User: The target is an HTH arsR-type domain-containing protein from Candidatus Kaiserbacteria.

Target sequence: MVKYRDGERMLDALGLPLRRTMVRRLQQEGAMSLSKLAVPFKISLPAALKHIRLLEDSDIIETHKRGRVRICVYKPSAFKELGGWLASQSAFWESSFDRLGTIINKRKR

Starting minibinder: MEELEELMDEIVEAVAEGDDEKVARLLRRGFRRSIKLYRELEEDPEDEEEKEEEYEEIVFLLIFFIIILRALLAEAAEEEEQ

Computed backbone of the complex, before any changes:
């Protein structure tokens, strides 16, 4: 149960394009402050913190206070772990595709 | 990876056209291919650090397909209500 919940939490945390871009920046550009990370998205600091908390709670990133700034850091292996969880759920995904196909076929007939 | 990027473009176009059957077919193909790539990457003897960017690329593809799959399933359920 915990393993499924962790993978599902990571998937949900990455469901929003803004959060995917945040994580990609941290992975590619390295650690940076919450303020710097938030600039391109033109969102309030409280909104940025909410997004970062979701990523931290799902264990995709870490944050650390350095004086009065909060530093965000990508956690190594996060994508490998999520990919593994997604692959382990392949029967669930195939069932979901089957269900979609059934719904679509009903509508075409 | 270029194959999957082309597939993503085809899916976006099919979504815009409202061709749900084509979208579903392409999504399933892309999802299966991405899972295969993930498993091949796991078997790659390179250091895990060197594989991090490739894992990211594959996972973001999987998320892309899942988000659209979920949206189509939700849309279908809403239309049945009407």
């Amino acid at each position: 149960m915990v393993k499924y919940r962790d993978g599902e939490r990571m998937l949900d945390a990455l469901g929003l394009p803004l959060r995917r871009t945040m994580v990609r920046r941290l992975q590619q550009e390295g650690a940076m402050s919450l303020s710097k990370l938030a600039v391109p998205f033109k969102i309030s600091l409280p909104a940025a913190l909410k997004h970062i908390r979701l990523l931290e709670d799902s264990d995709i990133i870490e944050t650390h206070k350095r004086g009065r700034v909060r530093i965000c850091v990508y956690k190594p292996s996060a994508f490998k772990e999520l990919g593994g969880w997604l692959a382990s759920q392949s029967a669930f995904w195939e069932s979901s595709f089957d269900r979609l196909g059934t719904i679509i076929n009903k509508r075409k007939r | 990876m270029e194959e999957l990027e082309e597939l993503m473009d085809e899916i976006v176009e099919a979504v815009a056209e409202g061709d749900d059957e084509k979208v579903a077919r392409l999504l399933r193909r892309g999802f299966r291919r991405s899972i295969k790539l993930y498993r091949e990457l796991e078997e790659d003897p390179e250091d895990e650090e060197e594989k991090e960017e490739e894992y990211e690329e594959i996972v973001f593809l999987l998320i892309f397909f899942i988000i659209i799959l979920r949206a189509l399933l939700a849309e279908a359920a809403e239309e049945e209500e009407q």

All structures and binding effects here are computed estimates that experiments would still have to confirm.

What does glycine in place of the binder's Leu62 do?

Model: This variant is expected to be a weaker binder. Leu62, on the binder's third helix, rests against target Leu86, whereas glycine has no side chain and keeps no lasting contact. Lost hydrophobic packing is a likely cause, and glycine also tends to destabilize helices. The starting sequence remains the working design.

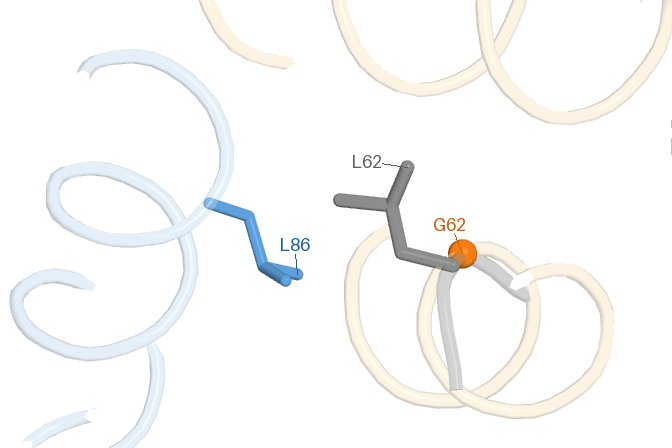
Glycine in place of Leu62 near target Leu86, with the old side chain in gray, the new residue in orange and target residues in blue. These views use one predicted model apiece and draw its polar contacts as dashes; some don't hold up in repeat predictions, and the text doesn't count them.

User: What about lysine in place of Arg32, asparagine in place of Val59 and glutamine in place of Leu73?

Model: Together they underperform badly in silico and are dropped. On the second helix, Lys32 loses arginine's salt bridge to target Glu94. On the third, Asn59 keeps target Phe79 but trades Leu82 for Gly83, and Gln73 only grazes the target where leucine lay against Arg99 and Leu100. Making two hydrophobic contacts polar may be costly, though no single edit can be blamed.

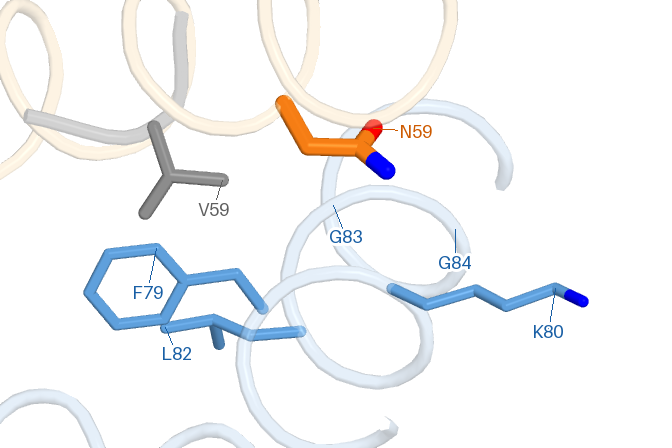
Asparagine in place of Val59, with target Phe79, Leu82 and Gly83.

User: And histidine in place of Val59, alone?

Model: It is expected to be a much weaker binder, so valine stays. Valine fits against target Phe79 and Leu82, while histidine sits against Lys80 and Gly83 instead. The binder's Tyr38 also loses its hydrogen bonds to the target backbone at Lys80 and Gly84. A larger, polar ring probably fits this snug site poorly and disturbs its neighbors.

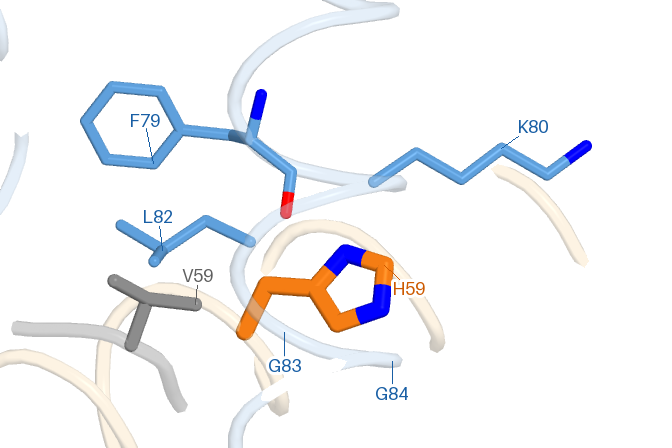
Histidine in place of Val59, with target Phe79, Lys80, Leu82 and Gly83.

User: How does glutamate in place of Arg32 fare?

Model: It performs about the same in silico and is not adopted. Reversing the charge removes the salt bridge to target Glu94, and the binder's Arg28 loses a hydrogen bond to that residue's backbone. Both appear dispensable, perhaps because Arg28 still pairs with target Glu94 and Asp98.

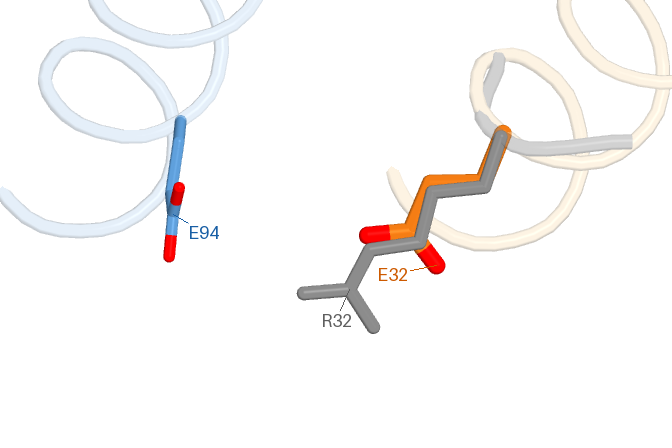
Glutamate in place of Arg32, with target Glu94.

User: What happens with valine in place of Arg39, serine in place of Val59 and methionine in place of Phe60?

Model: The expected result is a weaker binder, which is set aside. Val39 cannot make arginine's hydrogen bond to the backbone of target Ala87. Ser59 hydrogen-bonds to the backbone of target Phe79 but leaves Leu82, and Met60 keeps target Arg24 and Phe79 while losing Arg20. The new hydrogen bond apparently cannot offset these combined losses.

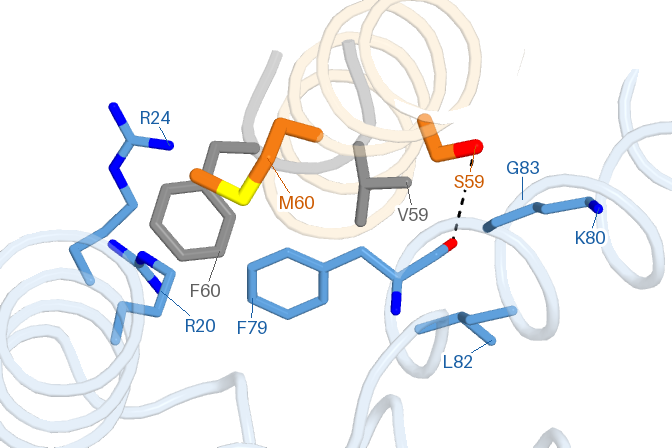
Methionine in place of Phe60 and serine in place of Val59, with target Arg20, Arg24, Phe79 and Leu82.

User: And valine in place of Leu69, methionine in place of Leu72 and phenylalanine in place of Leu73?

Model: Little changes in silico, so the leucines stay. Further along the third helix, the shorter Val69 keeps target Phe97 but loses Ser96 and Leu100. Met72 still meets target Leu100, and the larger Phe73 adds target Ser96 and Ile103. All three remain hydrophobic, and the gains may balance the losses.

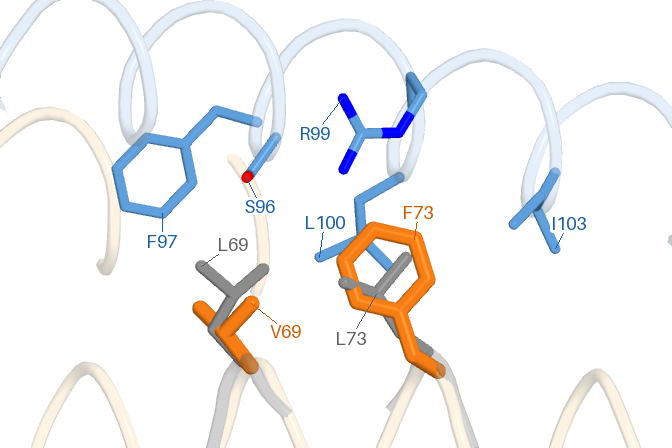
Phenylalanine in place of Leu73 and valine in place of Leu69, with target Ser96, Phe97, Leu100 and Ile103.

User: What about aspartate in place of Arg28, threonine in place of Ile63 and aspartate in place of Glu79?

Model: This variant underperforms by a wide margin in silico and is discarded. Arg28 formed salt bridges with target Glu94 and Asp98, whereas Asp28 loses both and brings a negative charge close to Asp98. Thr63 touches target Leu11 rather than Leu14, and Asp79 preserves the bridge to target Arg107. Repulsion is a plausible cause, but the more polar residue at 63 could contribute.

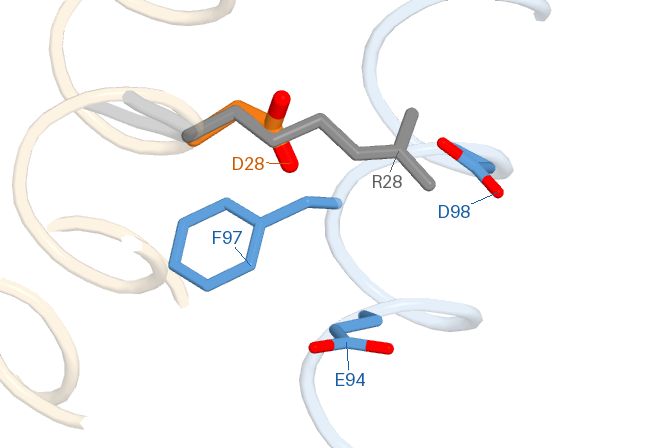
Aspartate in place of Arg28, with target Glu94, Phe97 and Asp98.

User: What does phenylalanine in place of Glu56 do?

Model: It is expected to be a stronger binder and becomes the working design. Glu56, on the third helix, formed a salt bridge with target Arg24 and touched Gln27 and Phe79. The ring gives up the bridge but lies against all three and adds target Val23 and Tyr74. Covering this partly aromatic patch seems to be worth more than the charge pair.

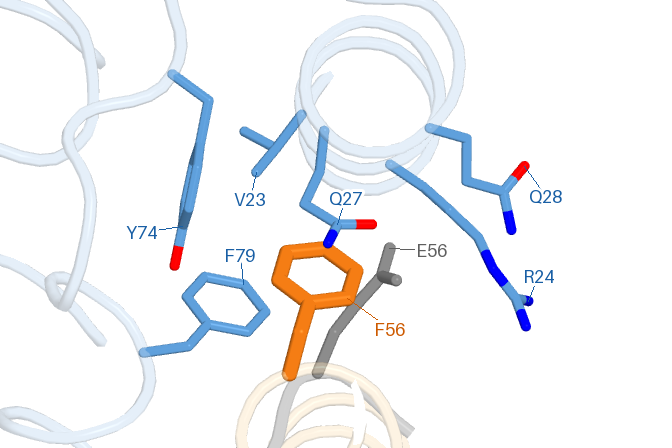
Phenylalanine in place of Glu56, with target Val23, Arg24, Gln27, Tyr74 and Phe79.

User: How about glycine in place of Ala24, lysine in place of Arg28 and alanine in place of Ile66?

Model: The trio underperforms the working design in silico and is not kept. Gly24 hardly reaches target Leu100, where alanine sat, and Ala66 loses isoleucine's contact with target Leu86. Lys28 remains positive yet forms neither bridge to target Glu94 and Asp98, suggesting that arginine's reach and forked tip matter. Thinner packing could equally explain the decline.

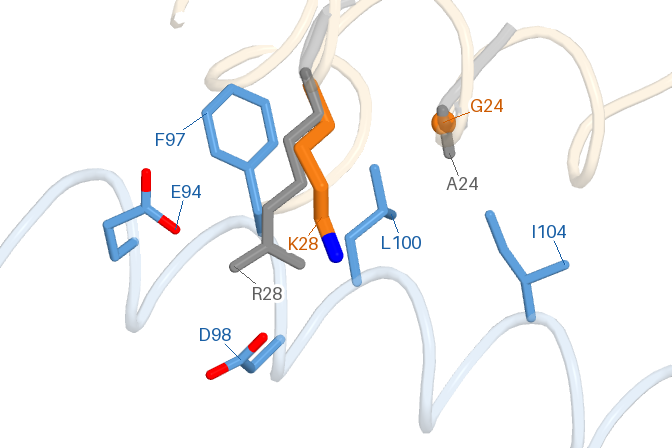
Lysine in place of Arg28 and glycine in place of Ala24, with target Glu94, Asp98 and Leu100.

User: And tryptophan in place of Leu62, phenylalanine in place of Leu69 and glutamate in place of Ala77?

Model: This variant outperforms the working design in silico and replaces it, carrying Phe56 along. Trp62 keeps target Leu86 and extends to Ala87, while Phe69 meets the same target Ser96, Phe97 and Leu100 as leucine. Glu77 bridges to target Arg99 where alanine had no lasting contact, and the binder's Glu80 now pairs with target Lys106. Broader packing and complementary charges could both help.

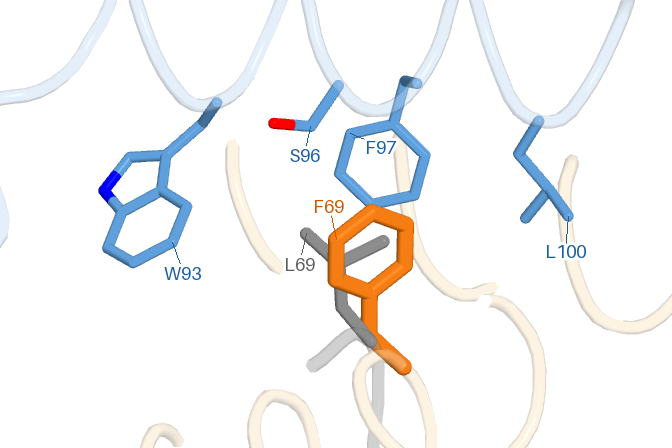
Phenylalanine in place of Leu69, with target Ser96, Phe97 and Leu100.

User: What about tyrosine in place of Glu21?

Model: Expected binding is essentially unchanged, and glutamate stays. This second-helix position swaps a salt bridge with target Lys108 for packing against target Ile104. At this end of the interface, the two may be similarly useful, or both minor.

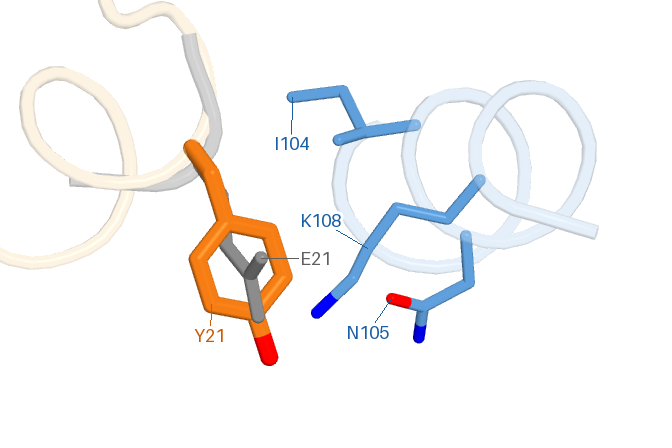
Tyrosine in place of Glu21, with target Ile104 and Lys108.

User: And methionine in place of Ile67?

Model: It comes out level in silico, leaving the working design as it is. Isoleucine touches target Arg20, while the more flexible methionine reaches target Leu11 and Gly15. This third-helix site seems to accept either hydrophobic shape.

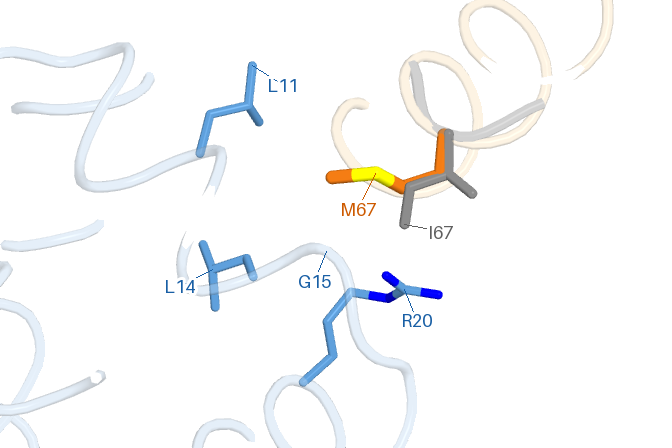
Methionine in place of Ile67, with target Leu11, Gly15 and Arg20.

User: What happens with alanine in place of Arg28, isoleucine in place of Phe31 and threonine in place of Val59?

Model: That variant is expected to be a weaker binder and is passed over. Ala28 loses the salt bridges to target Glu94 and Asp98. Ile31 still meets target Trp93 and Phe97, though without an aromatic ring. Thr59 retains valine's packing on target Phe79 and Leu82 and adds a hydrogen bond to the Phe79 backbone. The missing bridges are the most visible loss, but the edits' effects cannot be separated.

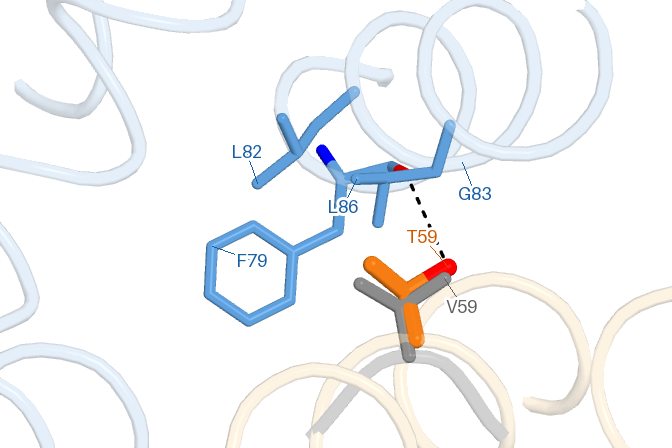
Threonine in place of Val59, with target Phe79 and Leu82.

User: How does lysine in place of the binder's Glu80 fare?

Model: It makes no clear difference in silico, so Glu80 remains. Lysine, near the binder's C-terminus, keeps the contact with target Ile103 but loses salt bridges to target Arg99 and Lys106. Those pairs may be too exposed to water to contribute much.

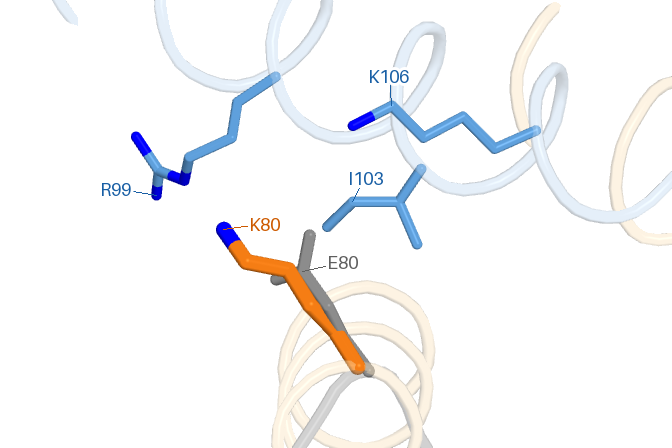
Lysine in place of Glu80, with target Arg99, Ile103 and Lys106.

User: And glutamine in place of Glu52?

Model: It is expected to bind about as well and is not taken up. Glu52, early in the third helix, hydrogen-bonds to target Tyr74 and the backbone of Ser77. Glutamine instead rests against target Pro76 and Ser77, so those hydrogen bonds appear replaceable.

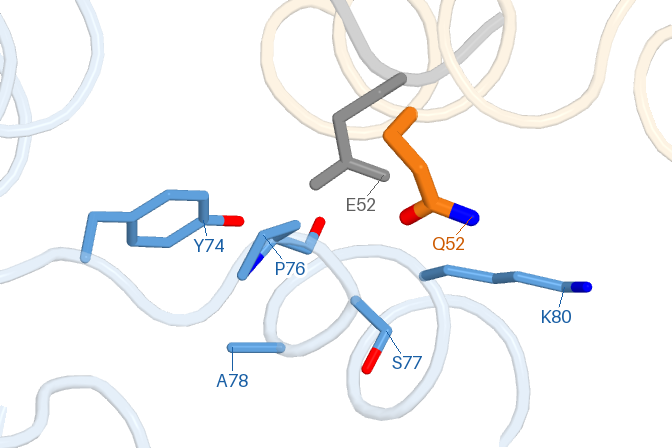
Glutamine in place of Glu52, with target Tyr74, Pro76 and Ser77.

User: What about leucine in place of Phe69?

Model: The reversal matches the working design in silico, and Phe69 is retained. Leucine keeps target Phe97 but loses Ser96 and Leu100, while the binder's Ile66 picks up target Trp93. This suggests that the gain from the earlier three-edit variant owes more to Trp62, Glu77 or both than to Phe69.

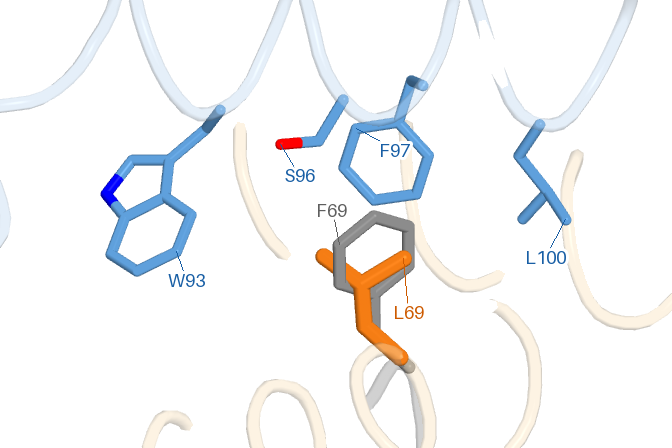
Leucine in place of Phe69, with target Ser96, Phe97 and Leu100.

User: Which design is best overall?

Model: The working design with Phe56, Trp62, Phe69 and Glu77, which outperforms the starting sequence in silico and has a confidently predicted interface.

Final sequence: MEELEELMDEIVEAVAEGDDEKVARLLRRGFRRSIKLYRELEEDPEDEEEKEEEYFEIVFLWIFFIIIFRALLAEAEEEEEQ

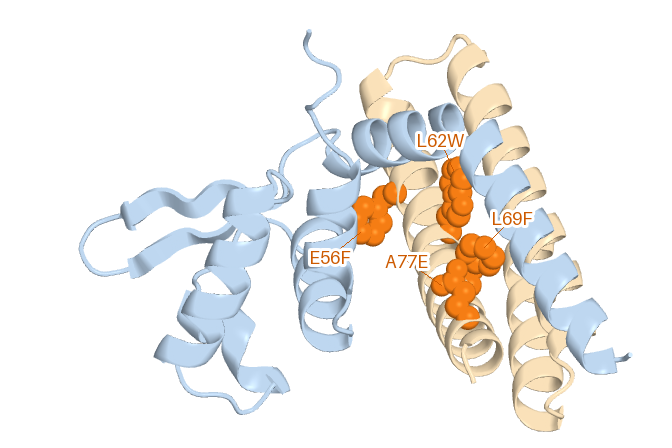
The whole final complex, with the target in pale blue, the binder in pale orange and side chains that differ from the start as orange spheres.

User: What does this target want from a binder?

Model: The predictions favor hydrophobic coverage from the binder's third helix: an aromatic ring at 56 against target Val23, Tyr74 and Phe79, a compact valine at 59 against target Phe79 and Leu82, and a bulky side chain at 62 over target Leu86. Positions 67, 69, 72 and 73 appear to tolerate different hydrophobic shapes.

On the second helix, they favor Arg28 facing target Glu94 and Asp98, although it was only ever changed alongside other edits. Glu77 opposite target Arg99 is reasonable to keep, with the same caveat. The charges at binder positions 21, 32, 52 and 80 each seem optional.

The predictions argue against glycine at 62, histidine at 59 and, less directly, other polar residues at 59, an acid at 28, or shrinking several hydrophobic contacts at once.